Nanobody mutants against a PRD domain-containing protein from Eubacteriales

The target is a PRD domain-containing protein from Eubacteriales: MKYLNKILETNEITPDMREKAERLYLEAKSRAENLPLTFGEDAQLMLSNHLMALIKRVLEGKLIDPMEEEMLSEISEKAWEYADIIAGPLFVEAGIEKDRTELFLVGTHAEMAMAAEAAR

The starting nanobody, numbered sequentially along its chain like the target: QVQLQESGGGLVQPGGSLRLSCAASGSSSGIGHAGWYRQVPGKERELVATIFIGDFTNFADSARGRFTISRGNAKNTVYLQMNNLKPEDTAVYYCWSIDARNFGVLTWGQGTQVTVSS

Computed backbone of the complex, before any changes:
């Protein structure tokens, strides 16, 4: 709750979208928490900020510019799978095509979490 | 917004080394994911090296084993160490970054010329 208010403030979520943004965020966070991955404290905060920023971009219809195809191959198949689980439903509910660049960026969190587990 | 400034390019003989730097300024967010492209006039850009938050890296086949990518002590600098340079490495090298806080701003640098010539 306190954590959520900070994330809403940091990402400048306007009052008119706040209720929807909170729901979408909590749903995406729940999907991330149900993955067979462990996110450390800093990693959880980083993912949380990113998810709220992504939700804002989806609700405003202002997705980031496409990255080069070559960059999009920089994460593993498993990271793509996790990204789709975490954030894919955001696009489906918005009625827009799943954006490969946005999903790639979500997938980098999964790569970092998998790398951290391997280093343990 | 973050602004990126490349430096370290120049003229070098085959087999030589150069260290490119990419420095971010303006934003307090710092560099998240980052990397380097290169472009030879009239050709498509080639992704050379990428460093992700968490510091795992990837390289183009043409750079693997010869180049390394790293972060500086401050969170606002990324380096590309290029060793055993070859004439085909001649290009303009561009830094790019994704913002560390919200992963939503892709920023490009101005480019720095690398010329490898005997």
């Amino acid at each position: 709750m306190k954590y959520l208010n900070k994330i809403l403030e940091t990402n400048e979520i306007t009052p008119d979208m706040r209720e929807k943004a909170e729901r979408l965020y909590l749903e995406a966070k729940s999907r991330a928490e149900n993955l067979p991955l462990t996110f450390g404290e800093d990693a959880q905060l980083m993912l949380s900020n990113h998810l709220m920023a992504l939700i804002k971009r989806v609700l405003e219809g202002k997705l980031i510019d496409p990255m080069e195809e070559e960059m999009l191959s920089e994460i593993s198949e498993k990271a793509w799978e996790y990204a789709d689980i975490i954030a894919g439903p955001l696009f489906v509910e918005a009625g827009i095509e799943k954006d490969r660049t946005e999903l790639f960026l979500v997938g980098t969190h999964a790569e970092m979490a998998m790398a951290a587990e391997a280093a343990r | 917004q973050v602004q990126l400034q490349e430096s370290g390019g120049g003229l070098v003989q085959p087999g030589g080394s150069l260290r490119l730097s990419c420095a971010a300024s303006g934003s307090s967010s710092g560099i998240g994911h980052a990397g380097w492209y290169r472009q030879v006039p009239g050709k498509e850009r080639e992704l050379v090296a990428t460093i992700f938050i968490g510091d795992f890296t990837n390289f183009a086949d043409s750079a693997r084993g010869r180049f390394t990518i790293s972060r500086g002590n401050a969170k606002n600098t990324v380096y590309l160490q290029m060793n055993n340079l070859k004439p085909e490495d001649t290009a303009v090298y561009y830094c790019w970054s994704i913002d560390a806080r919200n992963f939503g701003v892709l920023t490009w640098g101005q480019g720095t010329q690398v010329t490898v010539s005997s």

All structures and effects described here come from computer prediction, not measurement, and real binding may differ.

Does p.Trp96Ile raise, lower, or preserve binding to the target? Prediction: it lowers it. In the starting design, Trp96 in the nanobody's CDR3 loop rests against the target's Met67 and Met71. The mutant cannot be placed reliably, so its contacts are unknown. Flexible methionines mold well around a broad aromatic ring, and isoleucine probably offers them too little surface.

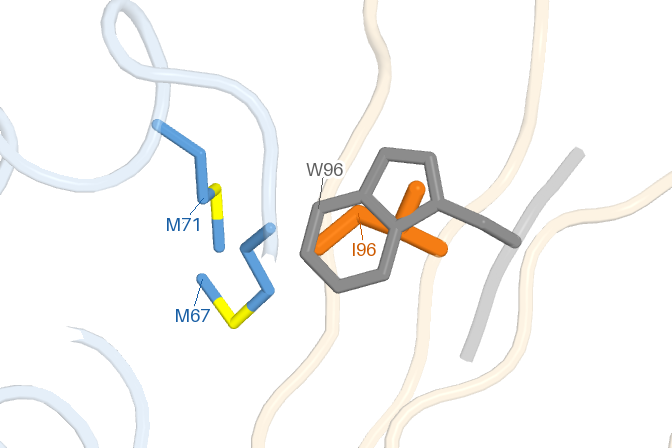
The p.Trp96Ile site with target Met67 and Met71, showing the old side chain in gray, the new one in orange and target residues in blue. The close-ups each come from a single predicted structure, whose polar contacts are dashed; the description keeps to bonds found in a majority of the models.

Is binding lost with p.Phe52Lys? Prediction: yes, binding declines. Phe52, in CDR2, lies against the target's helical residues Glu74 and Thr108. Lysine could in principle pair with the glutamate, but no dependable binding arrangement emerges. The flat ring seems to be worth more here than a complementary charge.

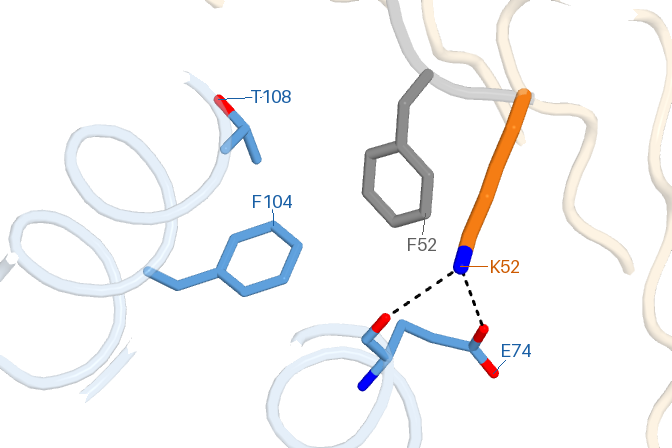
The p.Phe52Lys site with target Glu74, Phe104 and Thr108.

What is the consequence of p.His33Asn for target engagement? Prediction: probably weaker engagement. His33, in CDR1, both touches the target's Thr108 and hydrogen-bonds to it. Asparagine can also form hydrogen bonds, yet the model finds no convincing complex, so polarity alone appears insufficient. The starting design remains the current lead.

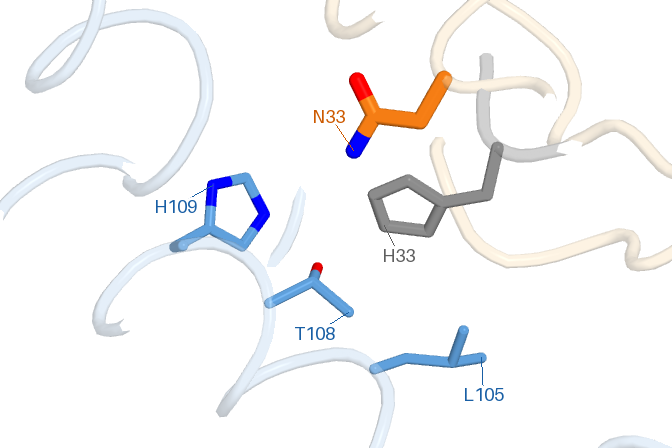
The p.His33Asn site with target Leu105, Thr108 and His109.

Hypothetically, would p.Val105Gln make this binder worse or better at binding the target? Prediction: much better. Val105, in CDR3, has no consistent target contact, and glutamine only grazes Ile64 in a target loop. The notable change is nearby, where the backbones of the binder's Asn102 and Phe103 gain hydrogen bonds to the target's Arg57. The benefit may therefore be indirect, through the way CDR3 sits. This mutant becomes the current lead.

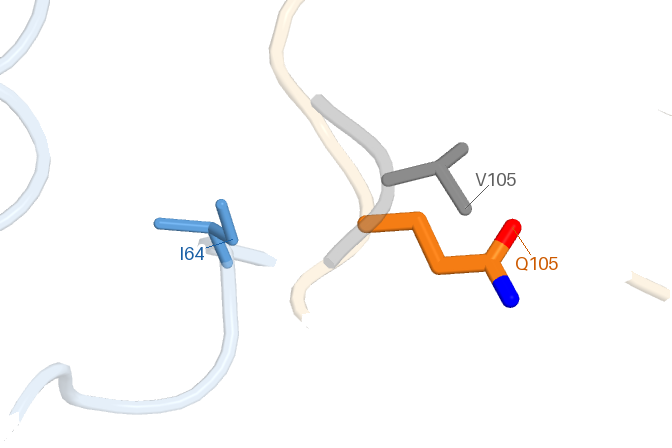
The p.Val105Gln site with target Ile64.

Does p.Phe103Tyr raise, lower, or preserve binding? Prediction: it lowers it sharply. Phe103, in CDR3, nestles among the target's Met46, His50 and His109 while its backbone bonds to Arg57. Tyrosine keeps both histidines and reaches the target's Leu105, but loses Met46 and the Arg57 bond. The added hydroxyl likely fits poorly between these helical residues and shifts the ring.

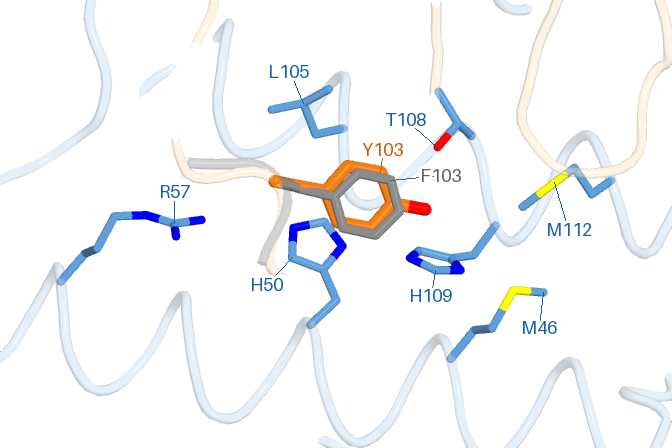
The p.Phe103Tyr site with target residues including Met46, His50, Arg57, Leu105 and His109.

Is binding lost with p.His33Leu? Prediction: yes, it falls steeply. Leucine cannot make histidine's hydrogen bond to the target's Thr108 and leans on the target's Phe104 instead. The binder's Ile53 gains contact with target His109, but its Phe103 loses the Arg57 bond and its Leu106 leaves target Met67. In this background, the CDR1 replacement seems to unsettle CDR3.

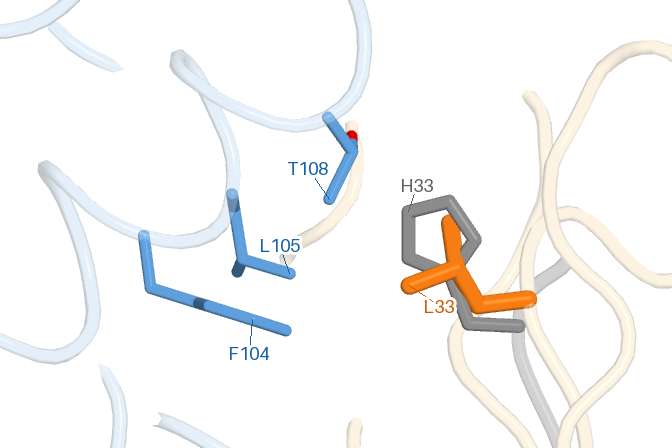
The p.His33Leu site with target Phe104, Leu105 and Thr108.

What does p.Gly54Asn mean for target engagement? Prediction: probably far weaker engagement. Gly54, in CDR2, only brushes the target's Met112, whereas asparagine presses against it, as does the binder's His33 in this mutant. Meanwhile the binder's Phe52, Trp96 and Phe103 lose their links to target Thr108, Met67 and Arg57, respectively. A side chain here may nudge the whole nanobody out of position.

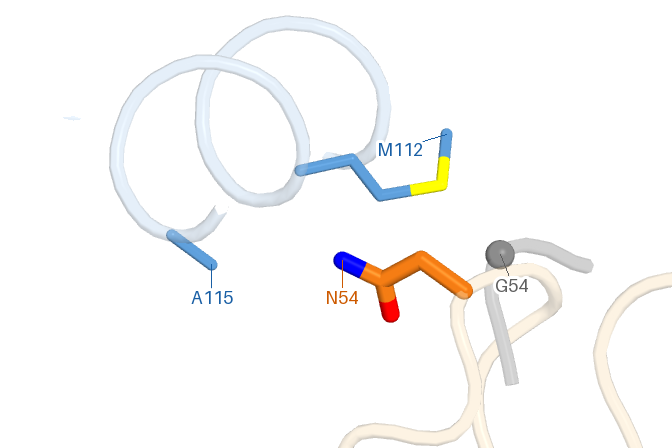
The p.Gly54Asn site with target Met112 and Ala115.

Would p.Asn102Gly make the binder worse or better? Prediction: much worse. Asn102, in CDR3, sits against the target's Ala53 and bonds to Arg57 through its backbone. With glycine, the model cannot settle on a complex. Losing the side chain and loosening the loop may be costly in this particular background, so the current lead still carries only p.Val105Gln.

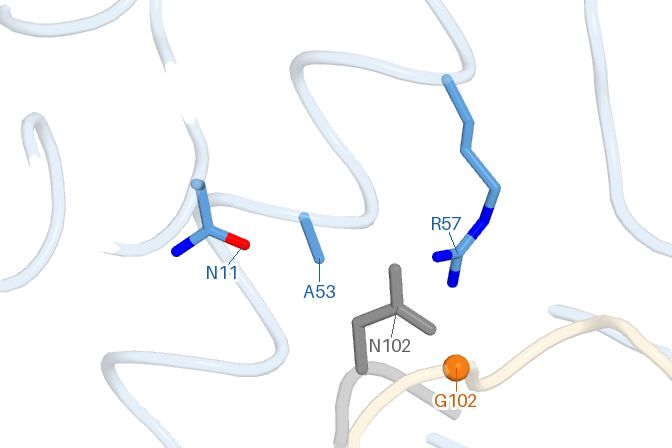
The p.Asn102Gly mutant laid onto the earlier design's pose, with target Asn11, Ala53 and Arg57.

Does p.Asn58Lys raise, lower, or preserve binding? Prediction: it raises it. Asn58, in CDR2, touches and hydrogen-bonds to the target's Glu74. Lysine keeps the touch without the bond, and the binder's Phe52 also loses contact with Glu74. These contacts do not explain the gain, although a positive charge plausibly suits this acidic stretch of the target. The replacement joins p.Val105Gln in the current lead.

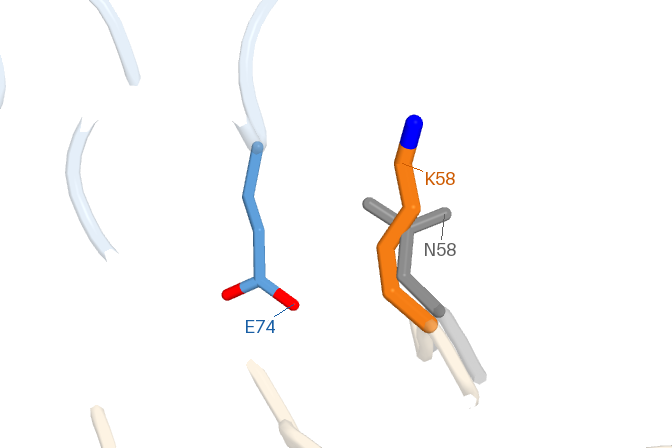
The p.Asn58Lys site with target Glu74.

Is binding lost with p.His33Leu/p.Asn102Gly/p.Gly104Ser? Prediction: no, it is gained. In CDR1, Leu33 trades histidine's hold on target Thr108 for nonpolar contact with target Phe104 and Leu105. In CDR3, Gly102 gives up target Ala53 but keeps the backbone bond to Arg57, while Ser104, like the glycine before it, only skims target Arg57 and Ile64. The binder's Ile53 gains target Thr108 and His109, its Phe52 moves from target Phe104 back to Glu74, and its Arg101 loses a backbone bond to target Asn49.

Two of these replacements fared badly alone, before Lys58 was present, so their effects evidently depend on context. None of the three can be credited individually, and all enter the current lead.

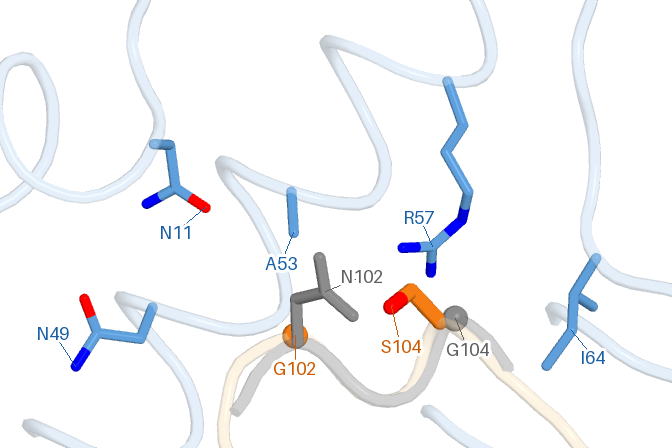
The p.Asn102Gly and p.Gly104Ser sites with target Asn11, Asn49, Ala53, Arg57 and Ile64.

What is the consequence of p.Phe52Gly/p.Phe56Leu/p.Lys58Arg for target engagement? Prediction: probably much weaker engagement. All three lie in CDR2. Gly52 abandons the ring's contacts with target Glu74 and Thr108 and just reaches Met112, while Leu56 moves from the edge of target Glu111 to Ala116. Arg58 forms a salt bridge with target Glu111, replacing lysine's hydrogen bond to the Glu74 backbone.

Elsewhere, the binder's Ile53 reaches target Asp42 and Ala43 and its Arg45 meets target Glu70, but its Leu33 and Tyr37 lose their hold on target Phe104, Leu105 and Glu68. The nanobody appears to have shifted, and the new salt bridge does not compensate. No single replacement can be blamed.

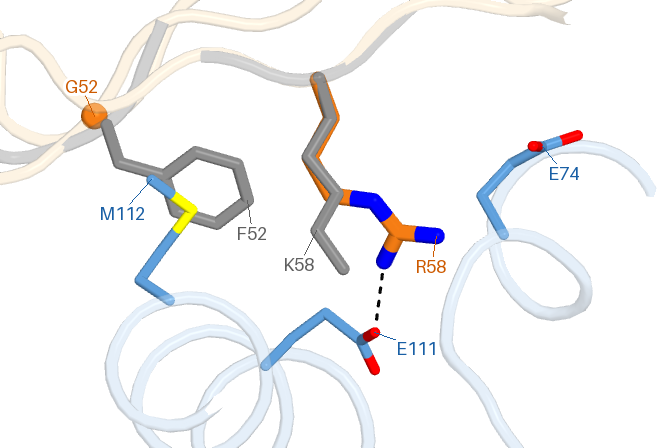
The p.Phe52Gly and p.Lys58Arg sites with target Glu74, Glu111 and Met112, with the old binder laid onto the new pose.

Hypothetically, would p.Phe52Tyr/p.Gly54Asn/p.Ser104Pro make the binder worse or better? Prediction: far worse. In the current lead, Phe52 covers target Glu74 and Thr108, Gly54 lies at the fringe of target Met112, and Ser104 skims target Arg57 and Ile64. The mutant has no trustworthy placement. Asn54 was already unfavorable alone, but the tyrosine hydroxyl or proline's constraint on the CDR3 backbone could also contribute.

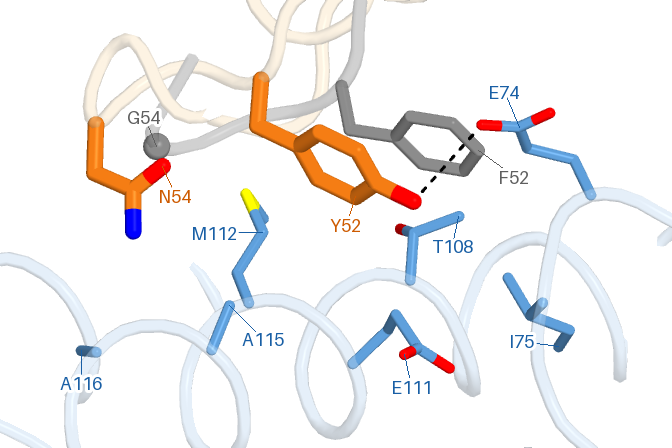
The p.Phe52Tyr and p.Gly54Asn sites with target residues including Glu74, Thr108, Glu111 and Met112.

Does p.Phe103His raise, lower, or preserve binding? Prediction: it lowers it greatly. In the current lead, Phe103 fills a pocket formed by the target's Met46, His50, Leu105 and His109. Histidine keeps a flat ring, but a smaller and more polar one, and the complex becomes uncertain. Together with the tyrosine result, this suggests that being aromatic is not enough.

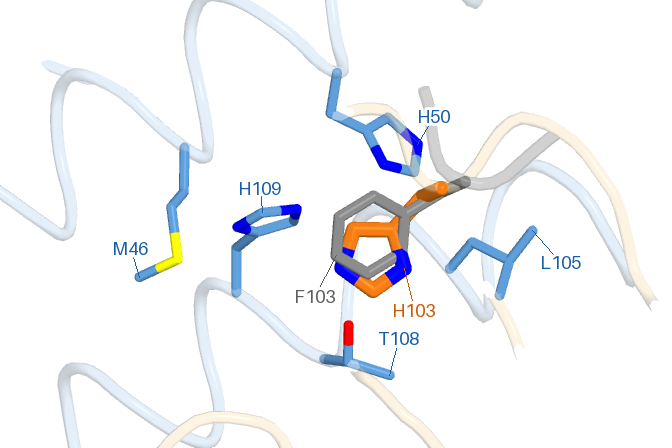
The p.Phe103His site with target Met46, His50, Leu105, Thr108 and His109.

Is binding lost with p.Phe56Tyr? Prediction: no, it is roughly preserved. Phe56, in CDR2, makes only glancing contact with the target's Glu111, while tyrosine settles against both Glu111 and Met112. In exchange, the binder's Leu33, Tyr37 and Ile53 lose contact with target Leu105, Glu68 and Thr108, respectively. Gains and losses may cancel, and the current lead keeps phenylalanine.

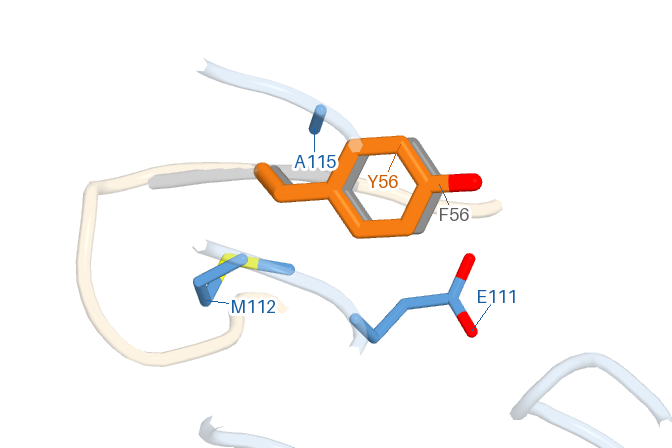
The p.Phe56Tyr site with target Glu111, Met112 and Ala115.

What does p.Phe103Lys mean for target engagement? Prediction: probably far weaker engagement. The ring that contacts target Met46, His50, Leu105 and His109 gives way to a flexible, charged chain, and no reliable complex results. Lysine would likely pay heavily to shed water in this pocket, with no acidic partner among those four residues.

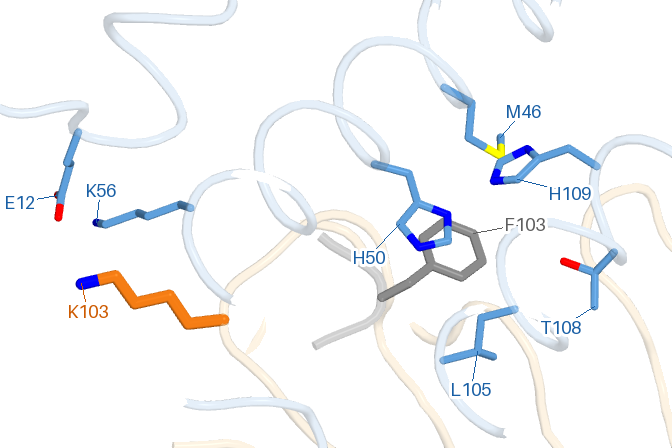
The p.Phe103Lys mutant laid onto the earlier design's pose, with target residues including Met46, His50, Leu105 and His109.

Would p.Ser104Trp make the binder worse or better? Prediction: much worse. The binder's Ser104 has only faint contact with target Arg57 and Ile64, which might suggest room to grow. With tryptophan, however, the model cannot dock the nanobody convincingly. So large a side chain may distort CDR3 beside the two residues whose backbones hold target Arg57.

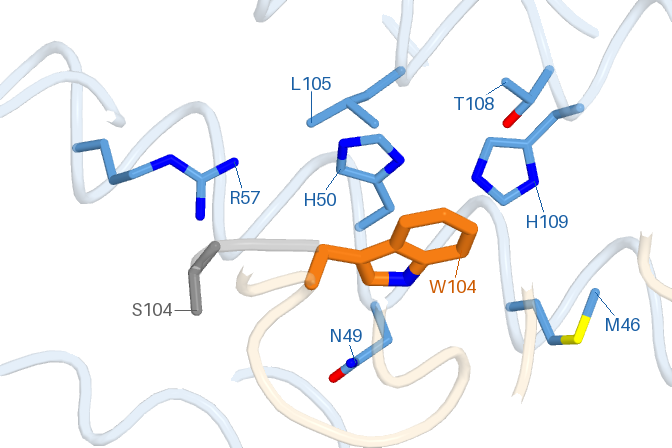
The p.Ser104Trp site with target residues including Asn49, His50, Arg57 and Leu105.

Does p.Phe103Arg raise, lower, or preserve binding? Prediction: it lowers it sharply. Arginine has a flat tip that can stack on rings such as the target's His50 and His109, yet the mutant's position remains unresolved. As with lysine, charge probably suits the pocket poorly, especially with the target's own positive Arg57 nearby.

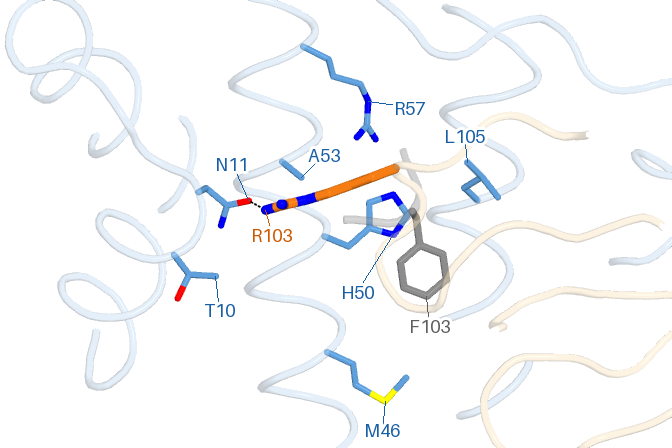
The p.Phe103Arg site with target residues including Met46, His50, Arg57 and Leu105.

Is binding lost with p.Phe103Val? Prediction: yes, it declines severely. Valine is nonpolar like phenylalanine, but short and branched, and it too yields no credible complex. It probably cannot span the space between target Met46, His50, Leu105 and His109. The pocket seems to require the right size and shape as well as a nonpolar surface.

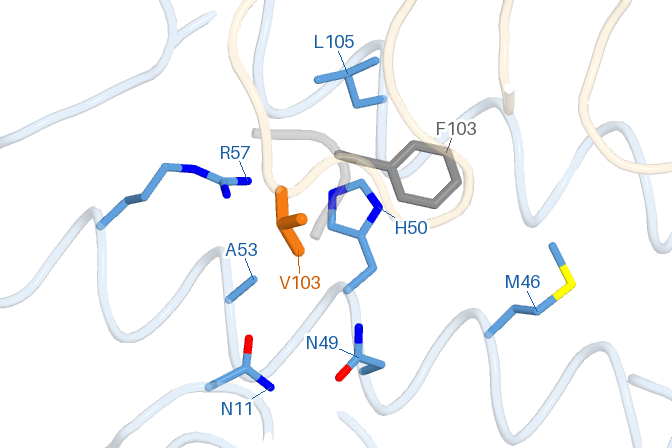
The p.Phe103Val site with target residues including Met46, His50, Ala53 and Leu105.

What is the consequence of p.Arg101Ile for target engagement? Prediction: probably little or no change. Arg101, in CDR3, hydrogen-bonds to the backbone of the target's Thr10, whereas isoleucine rests on the target's Asn49. One modest contact appears to substitute for another, so the charge seems dispensable. The current lead keeps arginine.

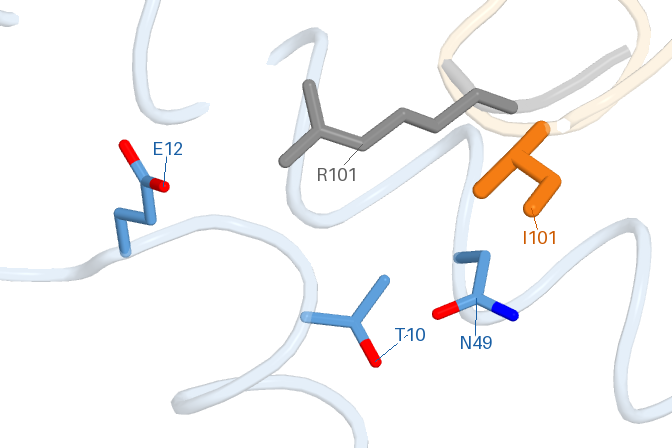
The p.Arg101Ile site with target Thr10, Glu12 and Asn49.

The best design overall is p.His33Leu/p.Asn58Lys/p.Asn102Gly/p.Gly104Ser/p.Val105Gln, which is confidently modelled and predicted to bind far better than the starting nanobody.

Its sequence is: QVQLQESGGGLVQPGGSLRLSCAASGSSSGIGLAGWYRQVPGKERELVATIFIGDFTKFADSARGRFTISRGNAKNTVYLQMNNLKPEDTAVYYCWSIDARGFSQLTWGQGTQVTVSS

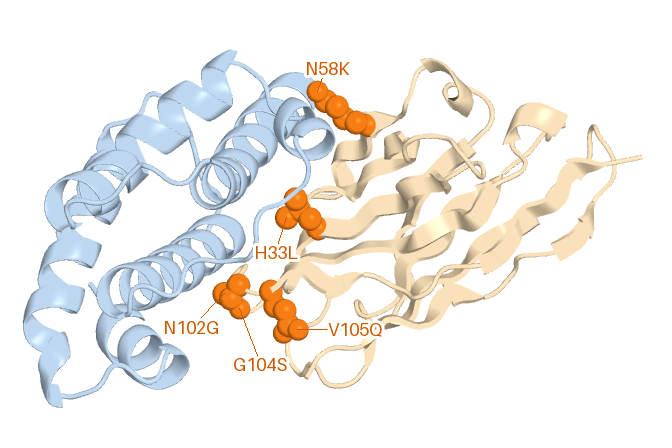
The whole final complex, with the target in pale blue, the binder in pale orange and side chains that differ from the start as orange spheres.

The predictions favor a binder that places phenylalanine at position 103, among the target's Met46, His50, Leu105 and His109, with the backbone of binder residues 102 and 103 bonded to target Arg57. They favor a broad aromatic residue, Trp96, over target Met67 and Met71, and the Phe52 ring against target Glu74 and Thr108. The binder's Tyr37, Leu47, Ile53, Ile98, Leu106 and Trp108 supply further packing, though none was varied.

Around this core, the predictions favor polar Gln105, glycine at 54 and a small residue at 104 of the binder, with Lys58 beside the target's acidic Glu74. Leu33 and Gly102 are favored only in combination, alongside Ser104 and Lys58, while binder positions 56 and 101 each tolerate the alternative tried alone. The changes predicted to be best avoided are polar, charged or undersized side chains at 103, shrinking Trp96, putting lysine at 52, and crowding 54 or 104.